Designing an antibody against a TPR-containing zinc protease

A tryptophan, the bulkiest of the amino acids, sits on a helix of this target, amid leucines and aspartates. The target is an Enterobacteriaceae Zn-dependent protease containing TPR repeats, or possibly just one domain of it. The binder is an antibody Fv.

Target: MGSNNYDLARKTLQPLLSADPQNAWYLDLATDIDLGQKKTADAINRLKNAREIRTNPVLQLNLANAYLQGGQAAEAAQILNRYTFSYKDDSNGWDSAGAG

Starting antibody: VH: EVQLLESGGGLVQPGGSLRLSCAASGFTFSLYGMSWVRQAPGKGLEWVSAIIALGIPTYYADSVKGRFTISRDNSKNTLYLQMNSLRAEDTAVYYCAKGRSSFFGLDFWGQGTLVTVSS VL: DIQMTQSPSSLSASVGDRVTITCRASQSIIIPLNWYQQKPGKAPKLLIYAAVILQSGVPSRFSGSGSGTDFTLTISSLQPEDFATYYCQQVRDYPWTFGQGTKVEIK

Predicted structure:
């Protein structure tokens, strides 16, 4: 029954996502549900097809996480390199991947 | 497993500054949003600030906006809170907390560090 | 700002009782609502996120329900270790806000 919390969450989410299919909050939750249920391919496919995937960093990081959990480390790294190094902070510590 | 360890709290006079640090381990730090949440003695929880995994955007409670700055160094797995122009009402235990994502649930919390602002 | 109002502020109950805590948002938040447990001197623990999803490692006697403005945390059979203060939190809009807390005392 504890694992069925994901099924209840998906049932609650389904009409919301149907009404607003590009909503970043709904897509973020859908990803969490899919990954919790080990449905990494479903998460990857949904995120790759999201209209805002290229412009919304939350969706990009969700896709990177889905790639990592699916064993696709190279694809995750390409995303993380594009986003992790697009912003500087006050420290001199750039990420070891190097791209800005 | 997941560990968050706050440091940098202490006693400071009104108008002073402190910088809090939170050392993270046991997870891929760069994937997750982070928050600072505070709790005044005997009071409830108050969200202070959040930062998404990229380090921008940053967000603040109105009570601290303009005085506090959240930042992160993903290469050092460290979250920071720079607190300037401190006031007596900023006295609290400050918790570092990890998000499950940018939007949902603070699933791991540090032990907190006490900041006391007193003459 | 979205204000969160918890009810009751405190309650006393016996081990084995069904306990219900409510949280009302000042405007619709639909789904981004979390519940936390905090014991004296300890950091909060996440119990429920997205109103209904049980966090890993949390006992199945805890459940969440609701959407929109009215949300409920239920403990189906109260245990001695459930003596704590419980907080809801909305994460729909910044600033994120917590309810004022509900203290649960064991008779």
């Amino acid at each position: 029954m504890g694992s069925n919390n994901y099924d209840l969450a998906r049932k609650t989410l389904q009409p919301l996502l149907s009404a607003d299919p590009q909503n970043a909050w709904y897509l973020d939750l859908a990803t969490d549900i899919d990954l919790g249920q080990k449905k990494t391919a479903d998460a990857i496919n949904r995120l790759k097809n999201a209209r805002e995937i290229r412009t919304n960093p939350v969706l990009q990081l969700n896709l990177a996480n889905a790639y990592l959990q699916g064993g696709q480390a190279a694809e995750a790294a390409q995303i993380l390199n594009r986003y992790t190094f697009s912003y500087k902070d006050d420290s001199n510590g750039w990420d070891s991947a190097g791209a800005g | 497993e997941v560990q968050l360890l706050e440091s940098g709290g202490g006693l400071v006079q009104p108008g002073g500054s402190l910088r809090l640090s939170c050392a993270a381990s046991g997870f891929t730090f760069s994937l997750y949003g982070m928050s600072w949440v505070r709790q005044a003695p005997g009071k409830g929880l108050e969200w202070v600030s959040a930062i998404i995994a990229l380090g921008i955007p940053t967000y603040y409670a109105d009570s601290v906006k303009g005085r506090f700055t959240i930042s992160r160094d993903n290469s050092k797995n460290t979250l920071y809170l720079q607190m300037n122009s401190l006031r007596a009402e900023d006295t609290a235990v400050y918790y570092c907390a990890k998000g499950r994502s940018s939007f949902f649930g603070l699933d791991f919390w540090g032990q907190g560090t006490l900041v006391t602002v007193s003459s | 700002d979205i204000q969160m109002t918890q009810s009751p502020s405190s309650l006393s109950a016996s081990v084995g009782d069904r306990v219900t805590i409510t949280c009302r948002a000042s405007q619709s938040i639909i789904i981004p609502l979390n519940w936390y447990q905090q014991k004296p001197g300890k950091a909060p623990k996440l119990l429920i996120y997205a109103a209904v999803i049980l966090q890993s490692g949390v006992p199945s006697r805890f459940s969440g329900s609701g959407s929109g403005t009215d949300f409920t945390l239920t403990i189906s059979s109260l245990q001695p270790e459930d003596f704590a203060t419980y907080y809801c939190q909305q994460v729909r809009d910044y600033p994120w806000t917590f309810g004022q807390g509900t203290k649960v005392e064991i008779k």

All structures and outcomes here are computed, and none is measured. H: and L: mark the antibody's heavy and light chains, each numbered sequentially; residues without a prefix belong to the target. Each variant is compared with the baseline, the best design so far. The first baseline is the starting antibody, which has no reliably modelled position on the target.

1. What does H:p.Ala53Ser + L:p.Leu54Phe do? Prediction: the ranking hardly moves. The pair adds a hydroxyl to CDR-H2 and an aromatic ring to CDR-L2, but the docking remains uncertain, and neither is kept.

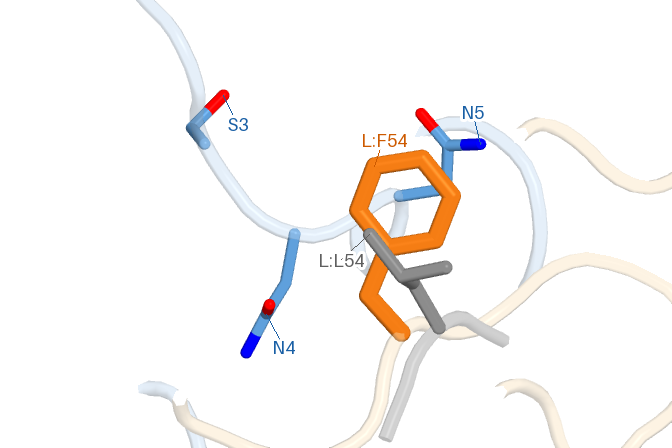
L:p.Leu54Phe with target Ser3, Asn4 and Asn5, showing the old side chain in gray, the new in orange and the target's residues in blue. Throughout, dashed lines are the polar contacts of just the one model drawn; the text goes by what most predictions agree on, which may be fewer bonds.

2. How does H:p.Ser102Pro fare? Prediction: modelled binding is about the same. Proline restricts the CDR-H3 backbone, yet no dependable pose emerges, so serine stays.

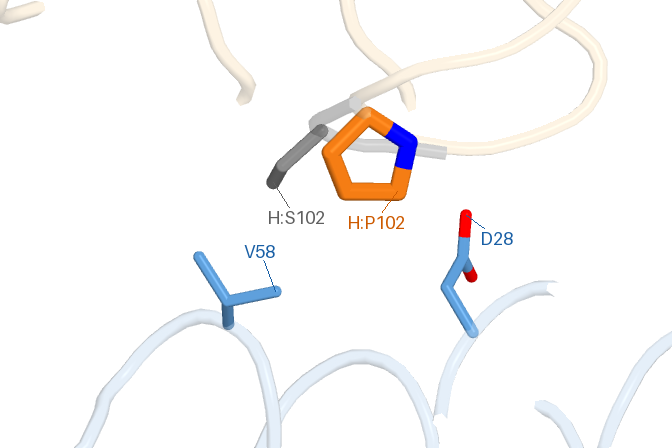
H:p.Ser102Pro with target Asp28 and Val58.

3. What about reversing a CDR-H3 charge with H:p.Arg100Glu? Prediction: the modelled interaction gets weaker. A negative side chain may suit the target's aspartates poorly, though no trustworthy contacts support that inference. Arginine stays.

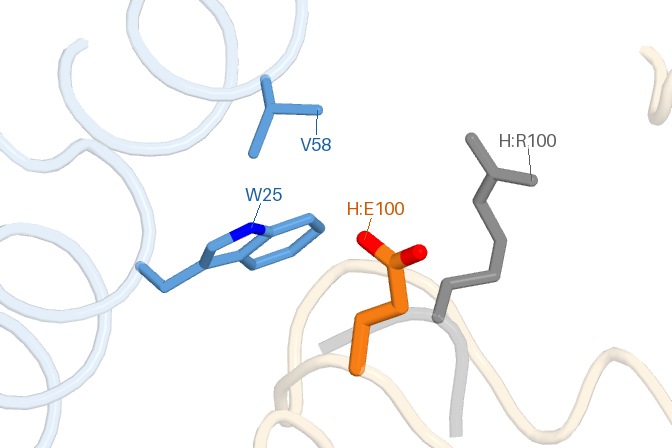
H:p.Arg100Glu with target Trp25 and Val58, the old binder overlaid on the new pose.

4. What follows from L:p.Ile30Trp + L:p.Ile31Lys? Prediction: the variant ranks worse. Two branched hydrophobic residues in CDR-L1 give way to a large ring and a positive charge. The pose is too uncertain to explain the loss, and both mutations are dropped.

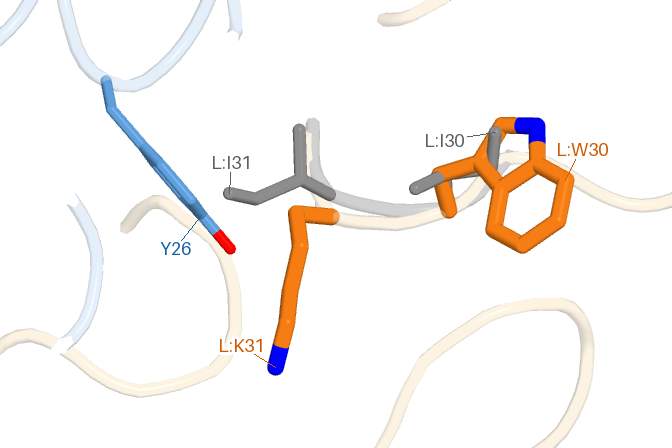
L:p.Ile30Trp + L:p.Ile31Lys with target Tyr26, the old binder overlaid on the new pose.

5. How does an aromatic ring do in H:p.Arg100Tyr? Prediction: it is expected to diminish binding. Tyrosine and glutamate both remove this position's positive charge, which may be their shared problem, although the docking is still unresolved. The baseline stands.

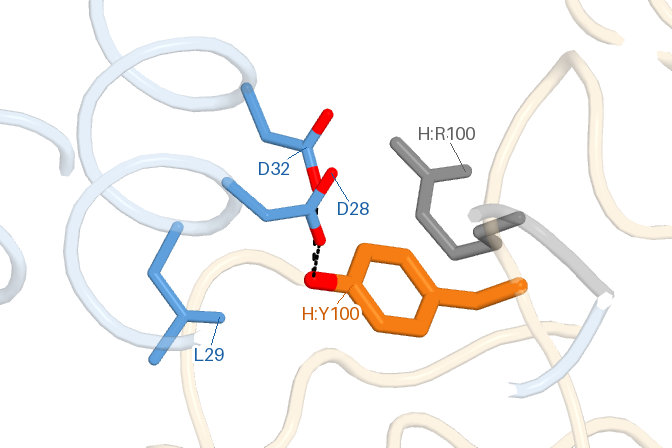
H:p.Arg100Tyr with target Asp28, Leu29 and Asp32.

6. Does L:p.Ile53Asp matter? Prediction: it makes little difference to the rank. Trading a hydrophobic CDR-L2 side chain for an acid leaves the antibody's placement in doubt, and isoleucine is retained.

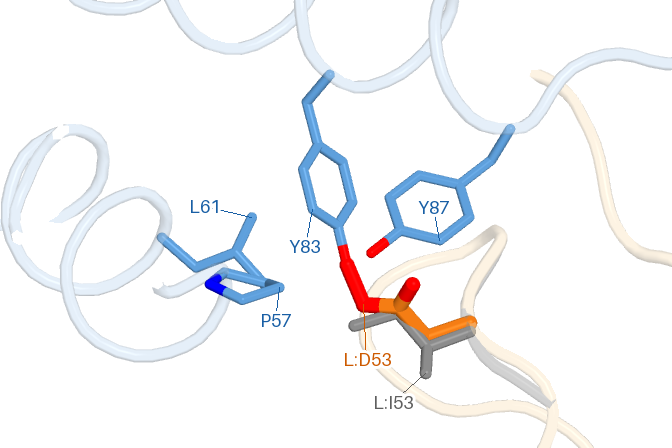
L:p.Ile53Asp with target Pro57, Leu61, Tyr83 and Tyr87, the old binder overlaid on the new pose.

7. What comes of H:p.Phe103Arg + L:p.Tyr49His? Prediction: the pair is computed to destabilize the complex. A CDR-H3 ring becomes a charged chain, and a framework tyrosine becomes a smaller ring. There are no reliable contacts to show which matters, and neither goes forward.

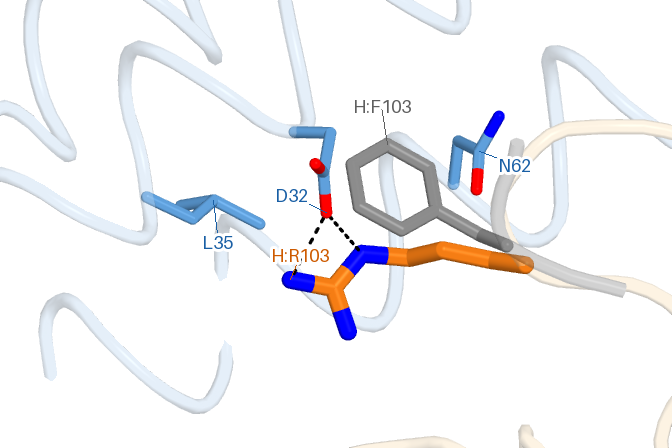
H:p.Phe103Arg with target Asp32, Leu35 and Asn62, the old binder overlaid on the new pose.

8. And H:p.Ser101Pro? Prediction: the modelled interaction is essentially unchanged. As at the neighbouring position, proline in CDR-H3 does not settle the pose, so the starting antibody remains the baseline.

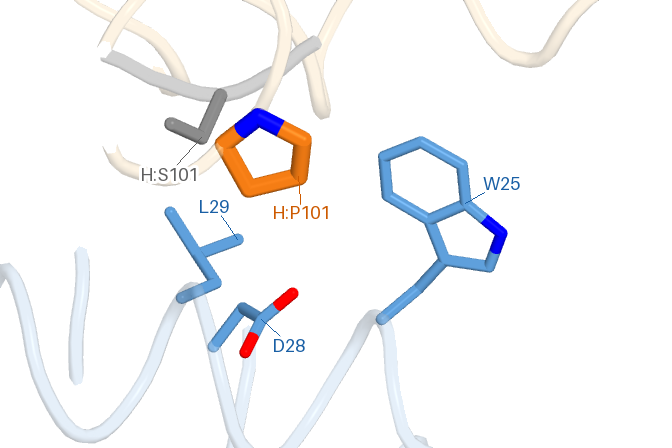
H:p.Ser101Pro with target Trp25, Asp28 and Leu29, the old binder overlaid on the new pose.

9. What happens with H:p.Leu54Asn + L:p.Leu54Asp? Prediction: the variant ranks better, and a credible pose appears. In CDR-H2, H:Asn54 rests against Tyr83, while in CDR-L2, L:Asp54 only grazes Asn4 and Asn5. Polar side chains may suit these edges of the site better than leucines, but the two mutations arrive together, so neither can take the credit. Both enter the new baseline.

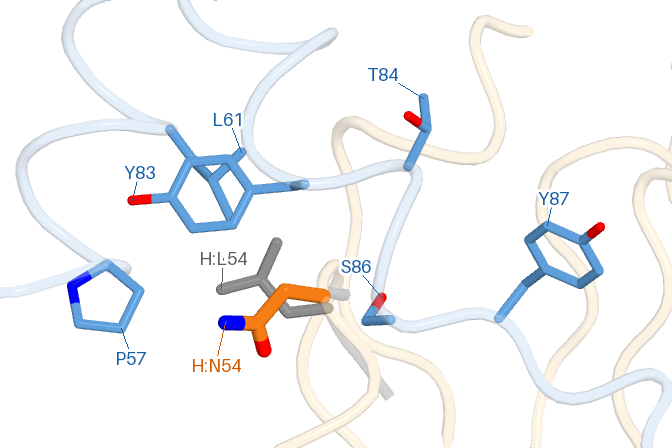
H:p.Leu54Asn with target Pro57, Leu61, Tyr83, Thr84, Ser86 and Tyr87.

10. What does removing a methyl group with H:p.Ala53Gly do? Prediction: it is expected to strengthen binding greatly. The CDR-H2 alanine packs against Leu61, whereas glycine merely brushes Leu61 and Tyr83. The pose shifts, and H:Ile52 loses its contact with Pro57. These thinner contacts do not explain the gain; perhaps glycine's small size or backbone freedom lets the antibody seat better overall. It is carried forward.

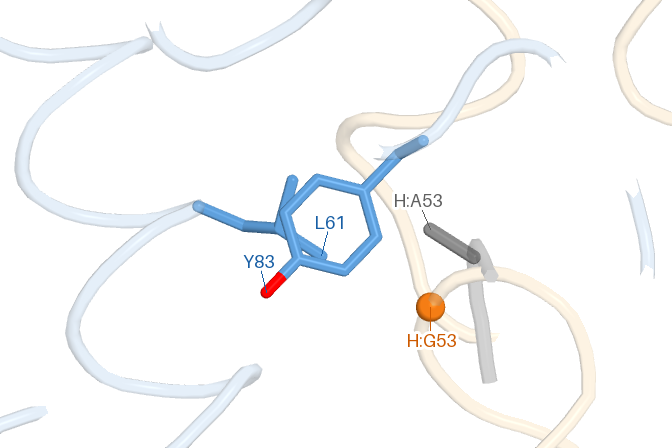
H:p.Ala53Gly with target Leu61 and Tyr83.

11. How is L:p.Val52His received in CDR-L2? Prediction: the modelled interaction gets much weaker. Valine nestles against Asn5, Leu8 and Ala9, and its backbone hydrogen-bonds to Asn5. Histidine keeps only Leu8, suggesting that its larger, more polar ring fits this helix face badly. The pose moves, bringing H:Ile52 back onto Pro57 and giving L:Asp54 a backbone-to-backbone hydrogen bond with Ser3, but these evidently do not compensate. Valine stays.

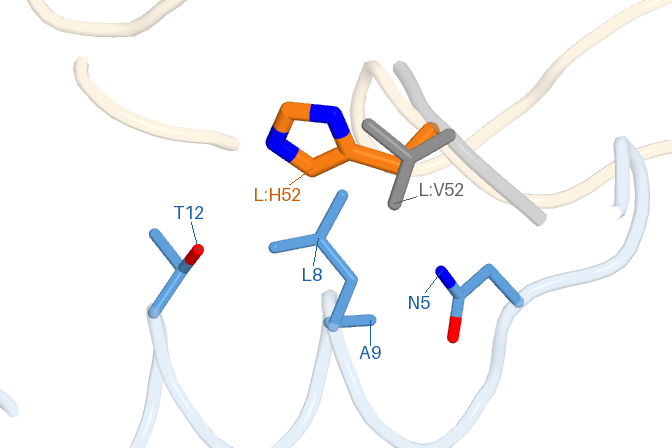
L:p.Val52His with target Asn5, Leu8, Ala9 and Thr12.

12. What is the effect of H:p.Phe104Leu in CDR-H3? Prediction: a large boost to modelled binding. Phenylalanine lies against Asp28 and Leu29. Leucine keeps Leu29, leaves Asp28, and reaches Trp25 and Asp32, while L:Val91 also gains packing against Trp25. The smaller, still hydrophobic side chain plausibly lets both antibody chains close around the tryptophan. This variant becomes the baseline.

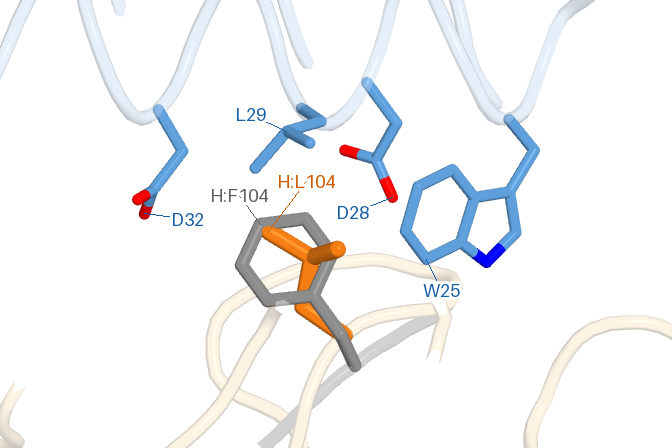
H:p.Phe104Leu with target Trp25, Asp28, Leu29 and Asp32.

13. Does L:p.Asp54Ser change things? Prediction: it ranks about level with the baseline. The aspartate now makes no consistent contact with the target, while serine forms a backbone-to-backbone hydrogen bond with Asn4. That bond brings no clear benefit, and the negative charge appears dispensable. Aspartate is retained.

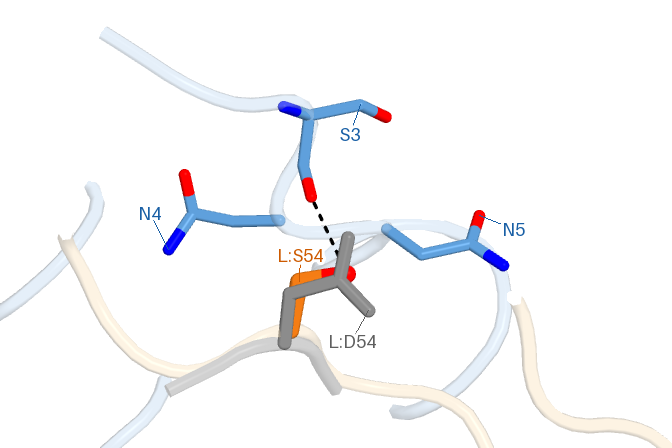
L:p.Asp54Ser with target Ser3, Asn4 and Asn5.

14. What does H:p.Leu31Ala do in CDR-H1? Prediction: it is expected to weaken binding. Leucine spans Leu61, Ala64, Asn65 and Leu80, whereas alanine only just reaches the two leucines. The shorter side chain probably leaves this largely hydrophobic patch underfilled, so leucine stays.

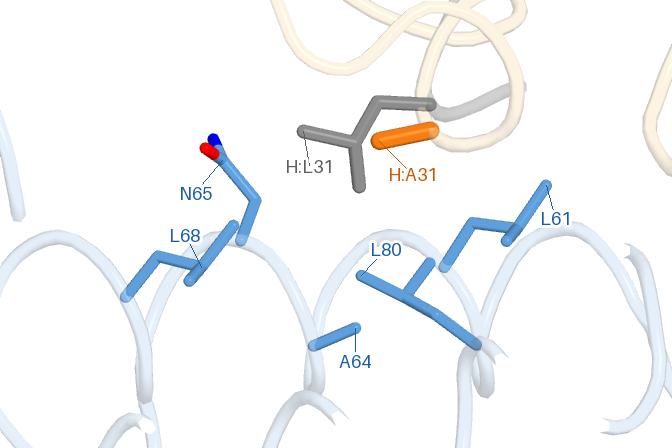
H:p.Leu31Ala with target Leu61, Ala64, Asn65, Leu68 and Leu80.

15. How does H:p.Asn54Thr compare? Prediction: computed binding is much the same. In this baseline, asparagine leans on Tyr83 and hydrogen-bonds to the backbone of Phe85. Threonine gives up that bond but packs against Pro57 and Leu61 as well as Tyr83, in what looks like an even trade. Asparagine is kept.

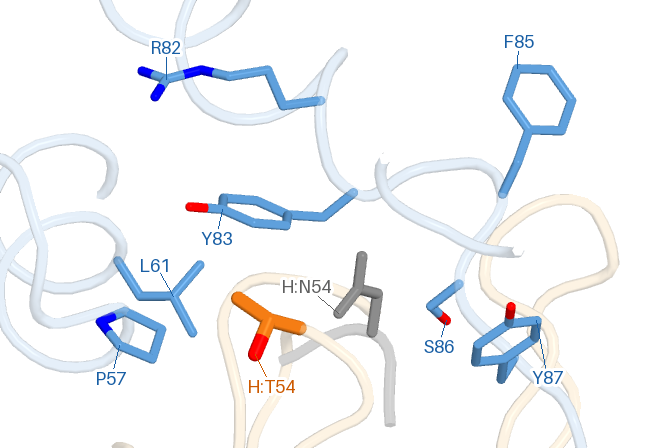
H:p.Asn54Thr with target Pro57, Leu61, Arg82, Tyr83, Phe85, Ser86 and Tyr87.

The best design overall is variant 12, carrying H:p.Ala53Gly + H:p.Leu54Asn + H:p.Phe104Leu + L:p.Leu54Asp. It ranks far above the start, and its interface is predicted with confidence.

Final antibody: VH: EVQLLESGGGLVQPGGSLRLSCAASGFTFSLYGMSWVRQAPGKGLEWVSAIIGNGIPTYYADSVKGRFTISRDNSKNTLYLQMNSLRAEDTAVYYCAKGRSSFLGLDFWGQGTLVTVSS VL: DIQMTQSPSSLSASVGDRVTITCRASQSIIIPLNWYQQKPGKAPKLLIYAAVIDQSGVPSRFSGSGSGTDFTLTISSLQPEDFATYYCQQVRDYPWTFGQGTKVEIK

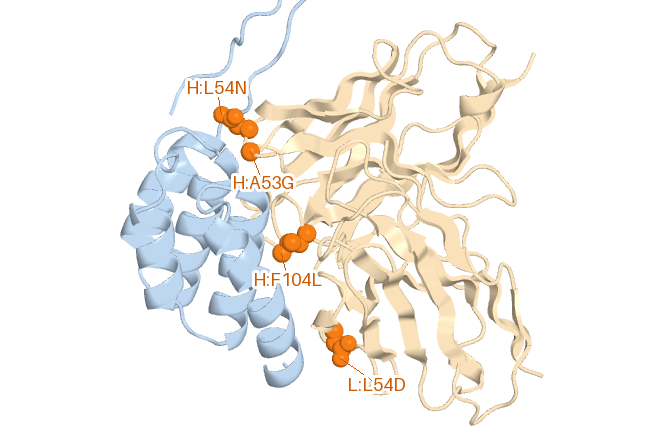
The whole final complex, with the target in pale blue, the binder in pale orange and side chains that differ from the start as orange spheres.

So what does this target want? The predictions favor hydrophobic packing around Trp25 and Leu29. H:Leu104 and L:Ile31 touch both, H:Phe103, L:Pro32 and L:Val91 add to the cover on Trp25, and leucine is much preferred to phenylalanine at H:104.

The nearby aspartates have polar partners in the final model. Asp32 forms a salt bridge with H:Arg100 and a hydrogen bond with L:Tyr49, while Asp28 hydrogen-bonds to H:Ser101 and the backbone of H:Phe103. In hindsight, the salt bridge fits the losses with glutamate and tyrosine at H:100, although those variants lack reliable poses.

On the flanks, the predictions favor a compact valine at L:52 against Leu8 and Ala9, a full leucine at H:31 against Leu61 and Leu80, and glycine at H:53. Either asparagine or threonine serves at H:54, and either aspartate or serine at L:54. They disfavor histidine at L:52, trimming H:31 to alanine and removing the positive charge at H:100, as well as the paired mutations tried at L:30 and L:31, and at H:103 and L:49.